The nanobody covered a surface of an SRPBCC domain-containing protein from Streptomyces where a helical stretch ran beside a group of loops. The loops offered prolines, glycines and a tryptophan, while the helices mixed hydrophobic side chains with asparagine and glutamates. Every structure and every effect on binding described here came from computation, and none was measured.

Target sequence: MPEDTLQPHGFTVHRTYPATTQEVFDAFLAVYGPQPEEWVLESQLDLRPGGRWWLRFAPPGVEPFTEDRRLTVVDPPGLLRYTARIDAPGNPAYETDVTLELTATPDGQTRLALTQTGFPDSELARIFEENWPGVLELAAQRLA

Starting nanobody: EVQLVESGGGLVQAGGSLRLSCVASGISSSMNFMAWYRQPPGNERDWVATIMFRRLYYADSVKGRFTVSRDNAKNTLYLQMNSLEPEDTATYYCWDFLMYIWGQGTLVTVSS

Residues are numbered sequentially along each chain, without an antibody numbering scheme. All substitutions were made in the binder, and each mutant was compared with the working design, the best one up to that point.

The first mutant, R55Y/Y57L, altered CDR2, where the arginine had rested on target G90 and the tyrosine on target V62. It was evaluated for its effect on binding, and the prediction was strongly unfavorable. Y55 spread over target V62, P89 and G90, and L57 met G61 and V62, while binder T50 lost its contact with V62. Moving the aromatic ring from 57 to 55 may have disturbed the fit between these two target loops.

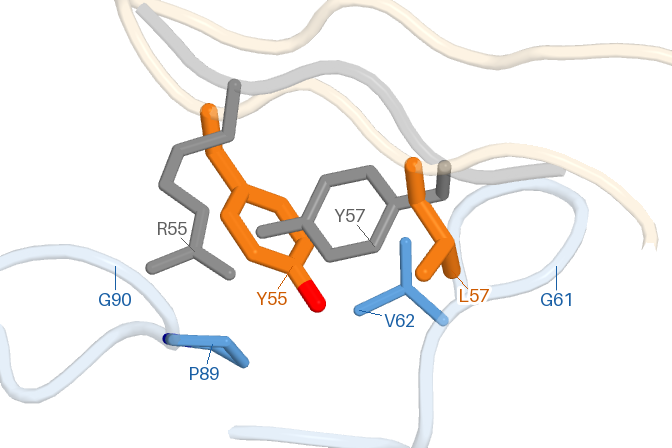
R55Y/Y57L beside target G61, V62, P89 and G90, with old side chains gray, new ones orange and target residues blue. Each close-up shows one of several predicted models, with close polar atoms joined by dashes; the text follows the consensus of the predictions, so the two can differ.

R55N/M99L replaced the same arginine and a CDR3 methionine that lay against target G134 and E137. With this pair, predicted affinity rose. N55 only grazed target P89 and G90, L99 settled against G134 and L138, and binder R54 gained a salt bridge to target E123. Leucine plausibly suited the nonpolar patch on the helix, although either substitution could have been responsible. Both entered the working design.

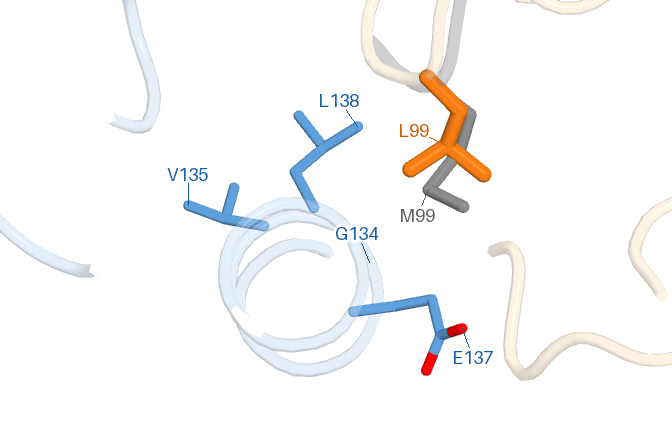
M99L beside target G134, V135, E137 and L138.

T50V/F97W changed two residues flanking target P60. In CDR2, T50 had hydrogen-bonded to its backbone and touched V62; in CDR3, F97 had lain against target W39, P59 and P60, with a backbone hydrogen bond to W39. Modelled recognition deteriorated sharply. Valine had no hydroxyl to offer, W97 lost W39, and binder A35 and W47 parted from P60. The pocket around this proline probably depended on both a polar anchor and a ring of the proper size.

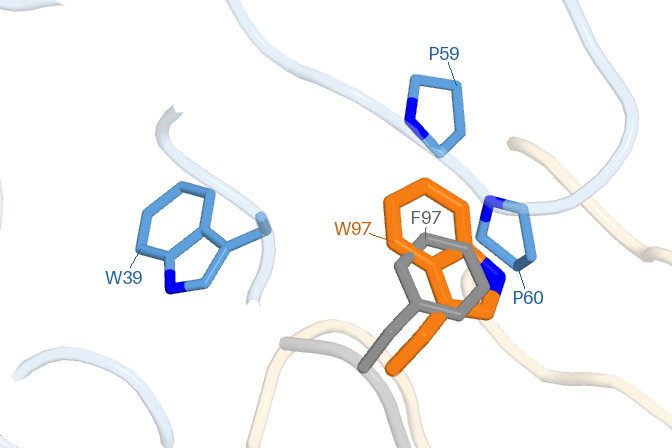
F97W beside target W39, P59 and P60.

Y57L/F97G/L98I removed the rings that met target V62 and P60, and reshaped a leucine touching target N131 and V135. The computed verdict was unfavorable. G97 kept the backbone bond to target W39 but had no side chain to cover the prolines, L57 merely skimmed G61 and V62, and I98 shifted to N131 and G134. Lost aromatic packing was the likely cost.

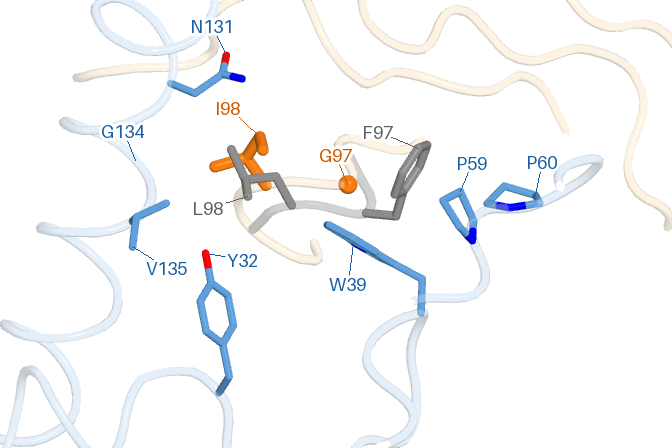
L98I and F97G beside target Y32, W39, P59, P60, N131, G134 and V135.

M52L/L98F modified that leucine again, along with a CDR2 methionine contacting target P59 and F65. Predicted affinity held steady. L52 kept both partners, and F98 additionally reached target Y32 and W39, but binder S30 and N32 lost their hydrogen bonds to target N131. Added packing may have offset the polar losses, and the working design stayed as it was.

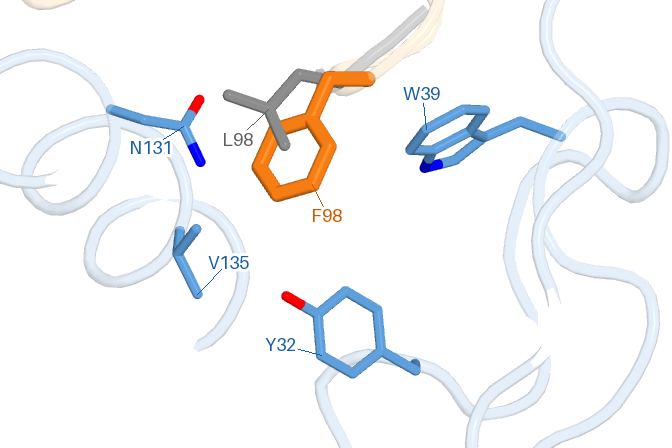
L98F beside target Y32, W39, N131 and V135.

In F33N/F53Y, two phenylalanines were exchanged: one in CDR1 against target W39 and N131, the other in CDR2 against target F65, A88 and F128. Recognition was predicted to continue essentially unaltered. N33 hydrogen-bonded to N131, and Y53 lay on target I127 and F128. A polar contact apparently could stand in for the ring at 33, and the mutant was not retained.

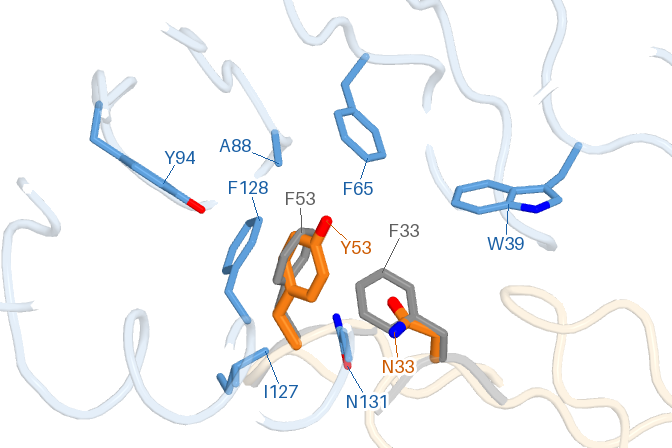
F53Y and F33N beside target W39, F65, A88, Y94, I127, F128 and N131.

F53I/L98V put smaller, branched side chains at the sites facing target F65, A88 and F128, and target N131 and V135. The computed effect on binding was neutral. I53 contacted target I127 and F128, V98 turned to W39, and the bonds from binder S30 and N32 to N131 again disappeared. Neither position seemed to demand one exact shape, and neither substitution was kept.

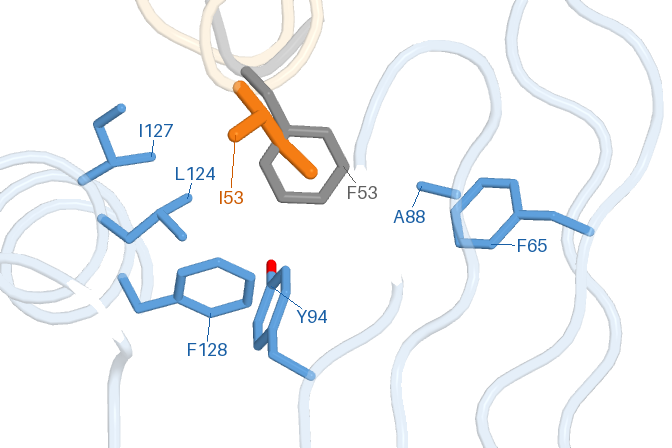
F53I beside target F65, A88, Y94, L124, I127 and F128.

M31L/F33L/F53R combined a CDR1 position that had no lasting target contact with the two phenylalanines facing target W39 and F128. Predicted affinity rose. L31 still had no partner, L33 touched target N131, and R53 lay along I127 and F128, presumably using the hydrocarbon part of its side chain. Binder S28 gained a backbone hydrogen bond to target G134. The contacts singled out no one cause, and all three substitutions were carried forward.

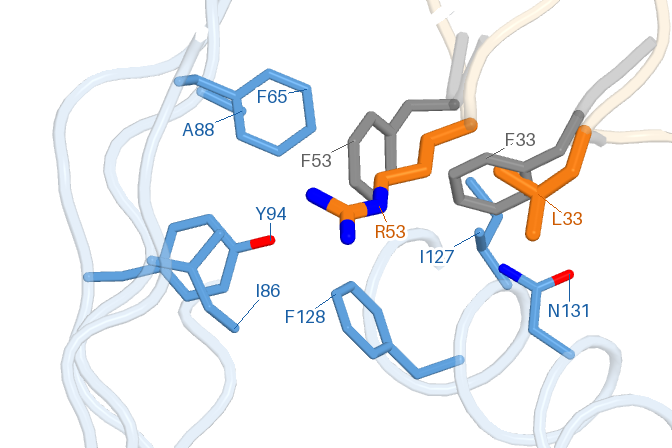
F53R and F33L beside target F65, I86, A88, Y94, I127, F128 and N131.

I27W/L99W placed tryptophans where a CDR1 isoleucine had brushed target P133 and the CDR3 leucine had covered G134, E137 and L138. Modelled recognition deteriorated severely. W27 met target P133 and E137, and W99 extended to Q141, but binder S28 and L33 lost contacts with the helix. The large rings may have propped CDR1 away from a surface too shallow to house them.

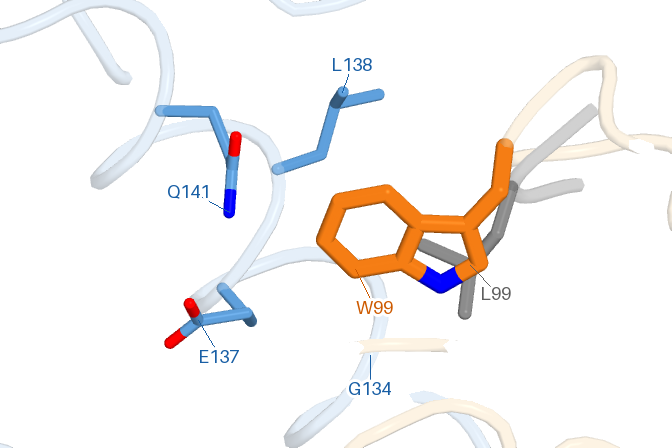
L99W beside target G134, E137, L138 and Q141.

L33K/Y57N introduced polar residues at positions that had touched target N131 and V62. The predicted effect was strongly unfavorable. K33 moved to target W39, N57 scarcely reached G61 and V62, and binder N32 lost a hydrogen bond to target E130. Since a neutral polar residue had been tolerated at 33, an unpaired charge there, the missing ring at 57, or both were the likelier faults.

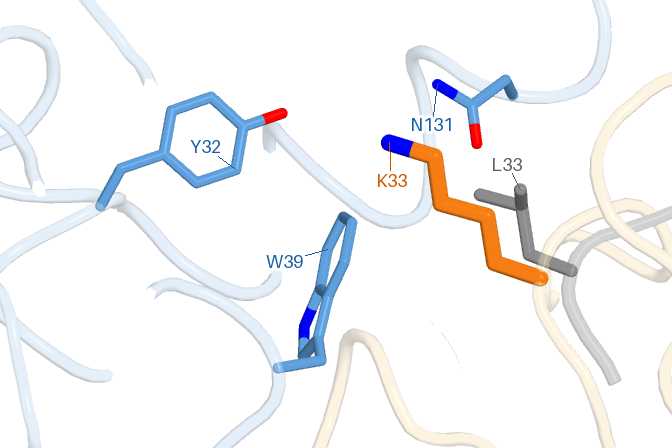
L33K beside target Y32, W39 and N131.

S28G/R53L replaced the serine that bonded to the backbone of target G134 and touched E137, and the arginine lying on target I127 and F128. Computed affinity stayed about level. G28 made only glancing contact with P133 and G134, while L53 kept both of the arginine's partners. This suggested that neither the backbone bond nor a charge at 53 was essential. The working design was unchanged.

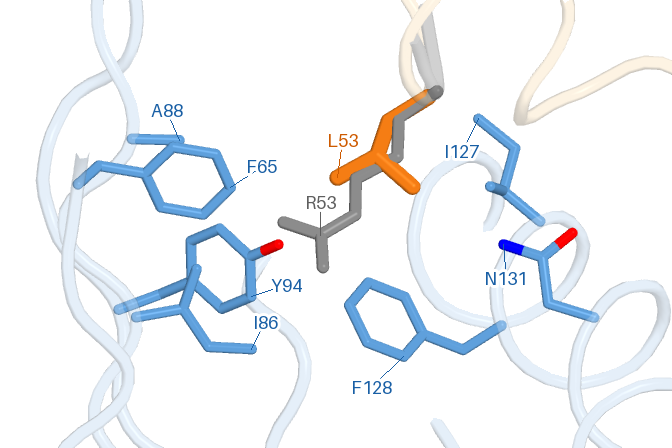
R53L beside target F65, I86, A88, Y94, I127, F128 and N131.

L33F/R54V restored the original ring beside target N131 and replaced a CDR2 arginine that formed salt bridges with target D121 and E123 and lay across L124 and I127. Recognition was predicted to suffer greatly. F33 regained target W39, but V54 kept only I127. Because earlier working designs had carried F33, the loss of both salt bridges was the more probable cause.

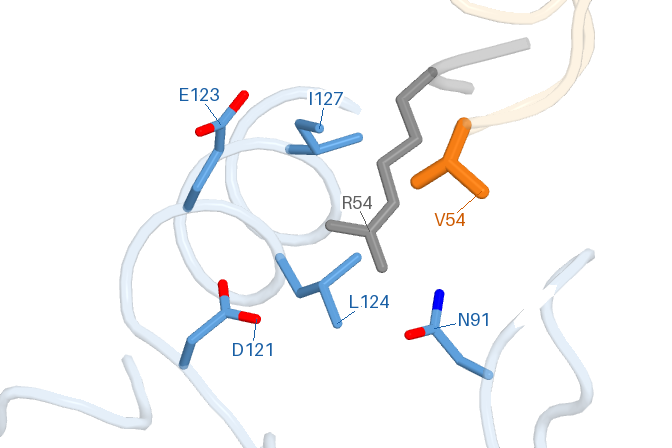
R54V beside target N91, D121, E123, L124 and I127.

N32L/T50V/Y57W altered the asparagine bonded to target E130 and N131, the threonine bonded to the backbone of target P60, and the tyrosine on target V62. The prediction was strongly unfavorable. The mutant could not be placed reliably on the target, so no new contacts could be assigned. Removing hydrogen-bonding groups at two separate sites while enlarging a ring may have been too much for the interface.

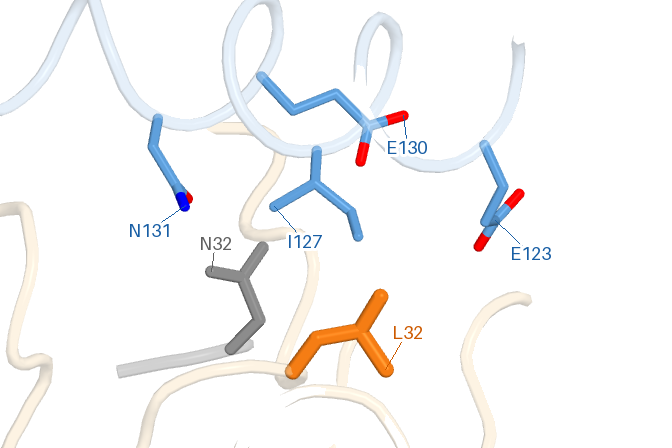
N32L with target E123, I127, E130 and N131.

N55T/Y100L changed an asparagine at the fringe of target P89, G90 and N91, and a CDR3 tyrosine that touched target E37 and hydrogen-bonded to W39. Predicted affinity held steady. T55 stayed in light contact with P89 and G90, and L100 touched only target E38. The tyrosine appeared dispensable, and one small polar residue at 55 seemed to serve as well as another. Neither substitution was adopted.

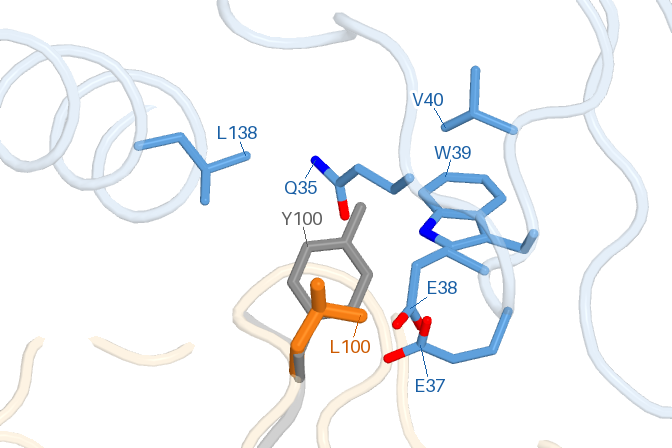
Y100L beside target Q35, E37, E38, W39, V40 and L138.

T50F/Y57A/F97Y/L98F replaced three residues that held the target loop from P59 to V62, plus the leucine then lying on target G134, V135 and L138. Modelled recognition deteriorated sharply. The nanobody took up a different orientation, with F50 against target P64, F65, A88 and P89, A57 on P89, Y97 on F65, and F98 on F128 and N131. The rebuilt pocket probably no longer accepted target P60, and the new contacts did not compensate.

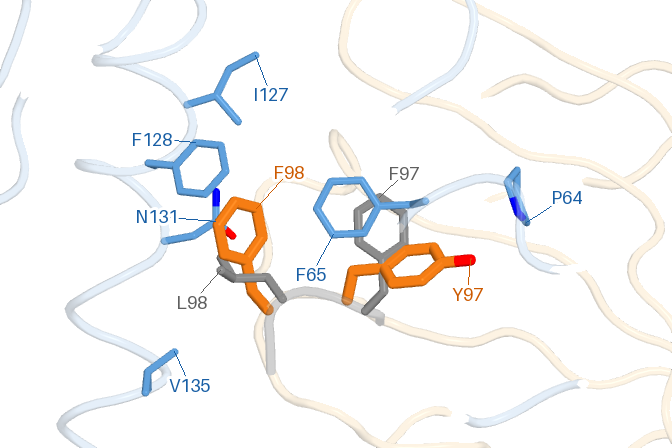
L98F and F97Y, with the old binder laid onto the new pose, beside target P64, F65, I127, F128, N131 and V135.

I27L/R54K made two conservative exchanges, at the isoleucine near target P133 and the arginine paired with target D121 and E123. The computed effect was strongly unfavorable. L27 touched target E137, and K54 kept the salt bridge to E123 but lost D121, L124 and I127. Lysine lacks the broad guanidinium group that can span two carboxylates, so charge alone was probably insufficient, though the change at 27 may also have contributed.

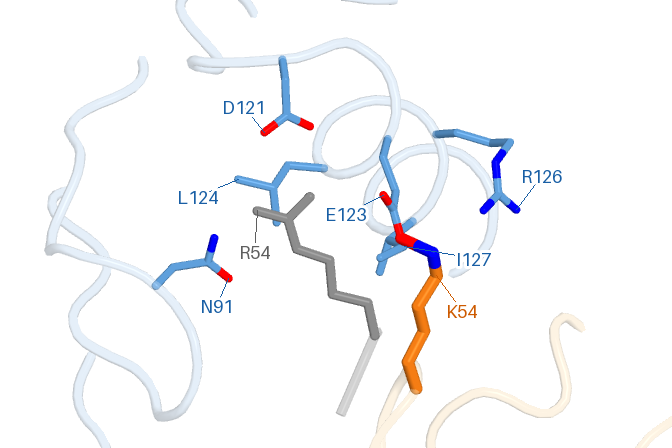
R54K beside target N91, D121, E123, L124, R126 and I127.

S28G/M52L/Y57F/Y100D modified the serine at target G134, the methionine on target P59, V62 and F65, and the tyrosines at target V62 and W39. Predicted affinity rose. F57 contacted both V62 and P89, L52 kept P59 and F65, G28 touched the helix only lightly, and D100 had no lasting partner. Binder W47 gained a hydrogen bond to the backbone of target P60. A closer fit around that loop was a plausible explanation, but no substitution was tested alone. All four joined the working design.

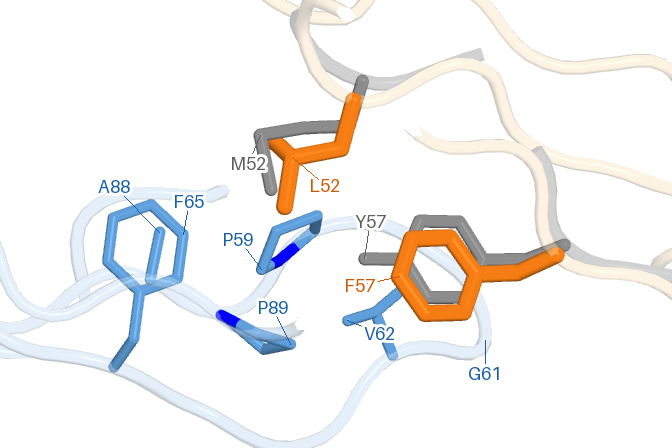
M52L and Y57F beside target P59, G61, V62, F65, A88 and P89.

G28T/S30L/N55Y changed the glycine near target P133 and G134, a CDR1 serine bonded to target N131, and the asparagine that now touched target G90 and bonded to N91. Recognition was predicted to deteriorate greatly. T28 stayed peripheral, L30 found no partner, and Y55 hydrogen-bonded to the backbone of G90, while binder A35 lost its contact with target P60 and W47 lost its bond there. As in the earlier mutant with Y55, bulk at this position may have unsettled the neighboring loop contacts.

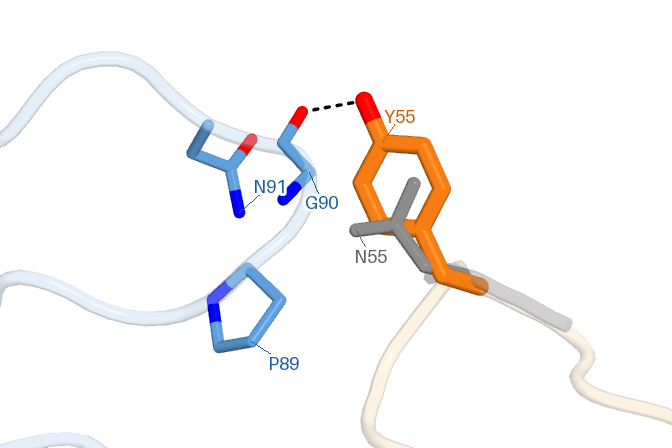
N55Y beside target P89, G90 and N91.

The best design overall was therefore the one produced by S28G/M52L/Y57F/Y100D, which also carried M31L, F33L, F53R, R55N and M99L. It was predicted to bind far better than the starting nanobody, and its interface was modelled with confidence.

Final nanobody: EVQLVESGGGLVQAGGSLRLSCVASGIGSSLNLMAWYRQPPGNERDWVATILRRNLFYADSVKGRFTVSRDNAKNTLYLQMNSLEPEDTATYYCWDFLLDIWGQGTLVTVSS

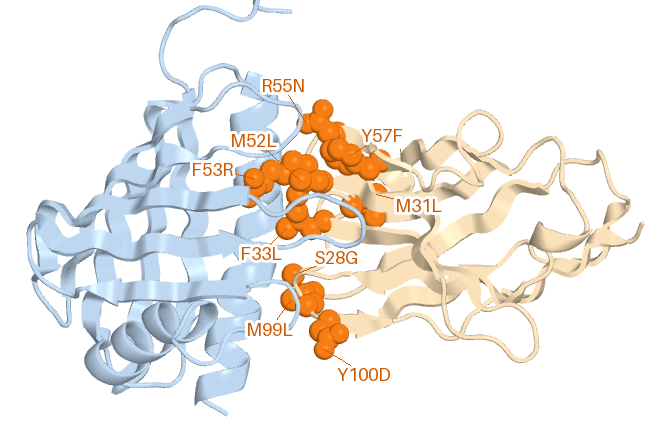
The final complex, with the target pale blue, the binder pale orange and side chains that differ from the start as orange spheres.

The predictions favored a binder that enclosed the target loop from P59 to V62. Binder A35, Y37, W47, W95 and F97 surrounded its P60, with T50 and W47 bonding to the backbone. Threonine at 50, phenylalanine at 97, methionine or leucine at 52, and phenylalanine or tyrosine at 57 suited this site. The other apparent anchor was arginine at 54, pairing with target D121 and E123 while lying across L124 and I127. Along the helix, the models favored moderate hydrophobic side chains at 98 and 99 for target V135 and L138, and polar residues at 30 and 32 near target E130 and N131.

Positions 53 and 100 accepted varied chemistry, 33 took several uncharged residues, and 55 did best when small and polar. The predictions argued against replacing T50, R54 or F97, and against losing the ring at 57 or changing I27. They also disfavored tyrosine at 55, lysine at 33 and tryptophan at 99, although each of these warnings rested on mutants carrying more than one substitution.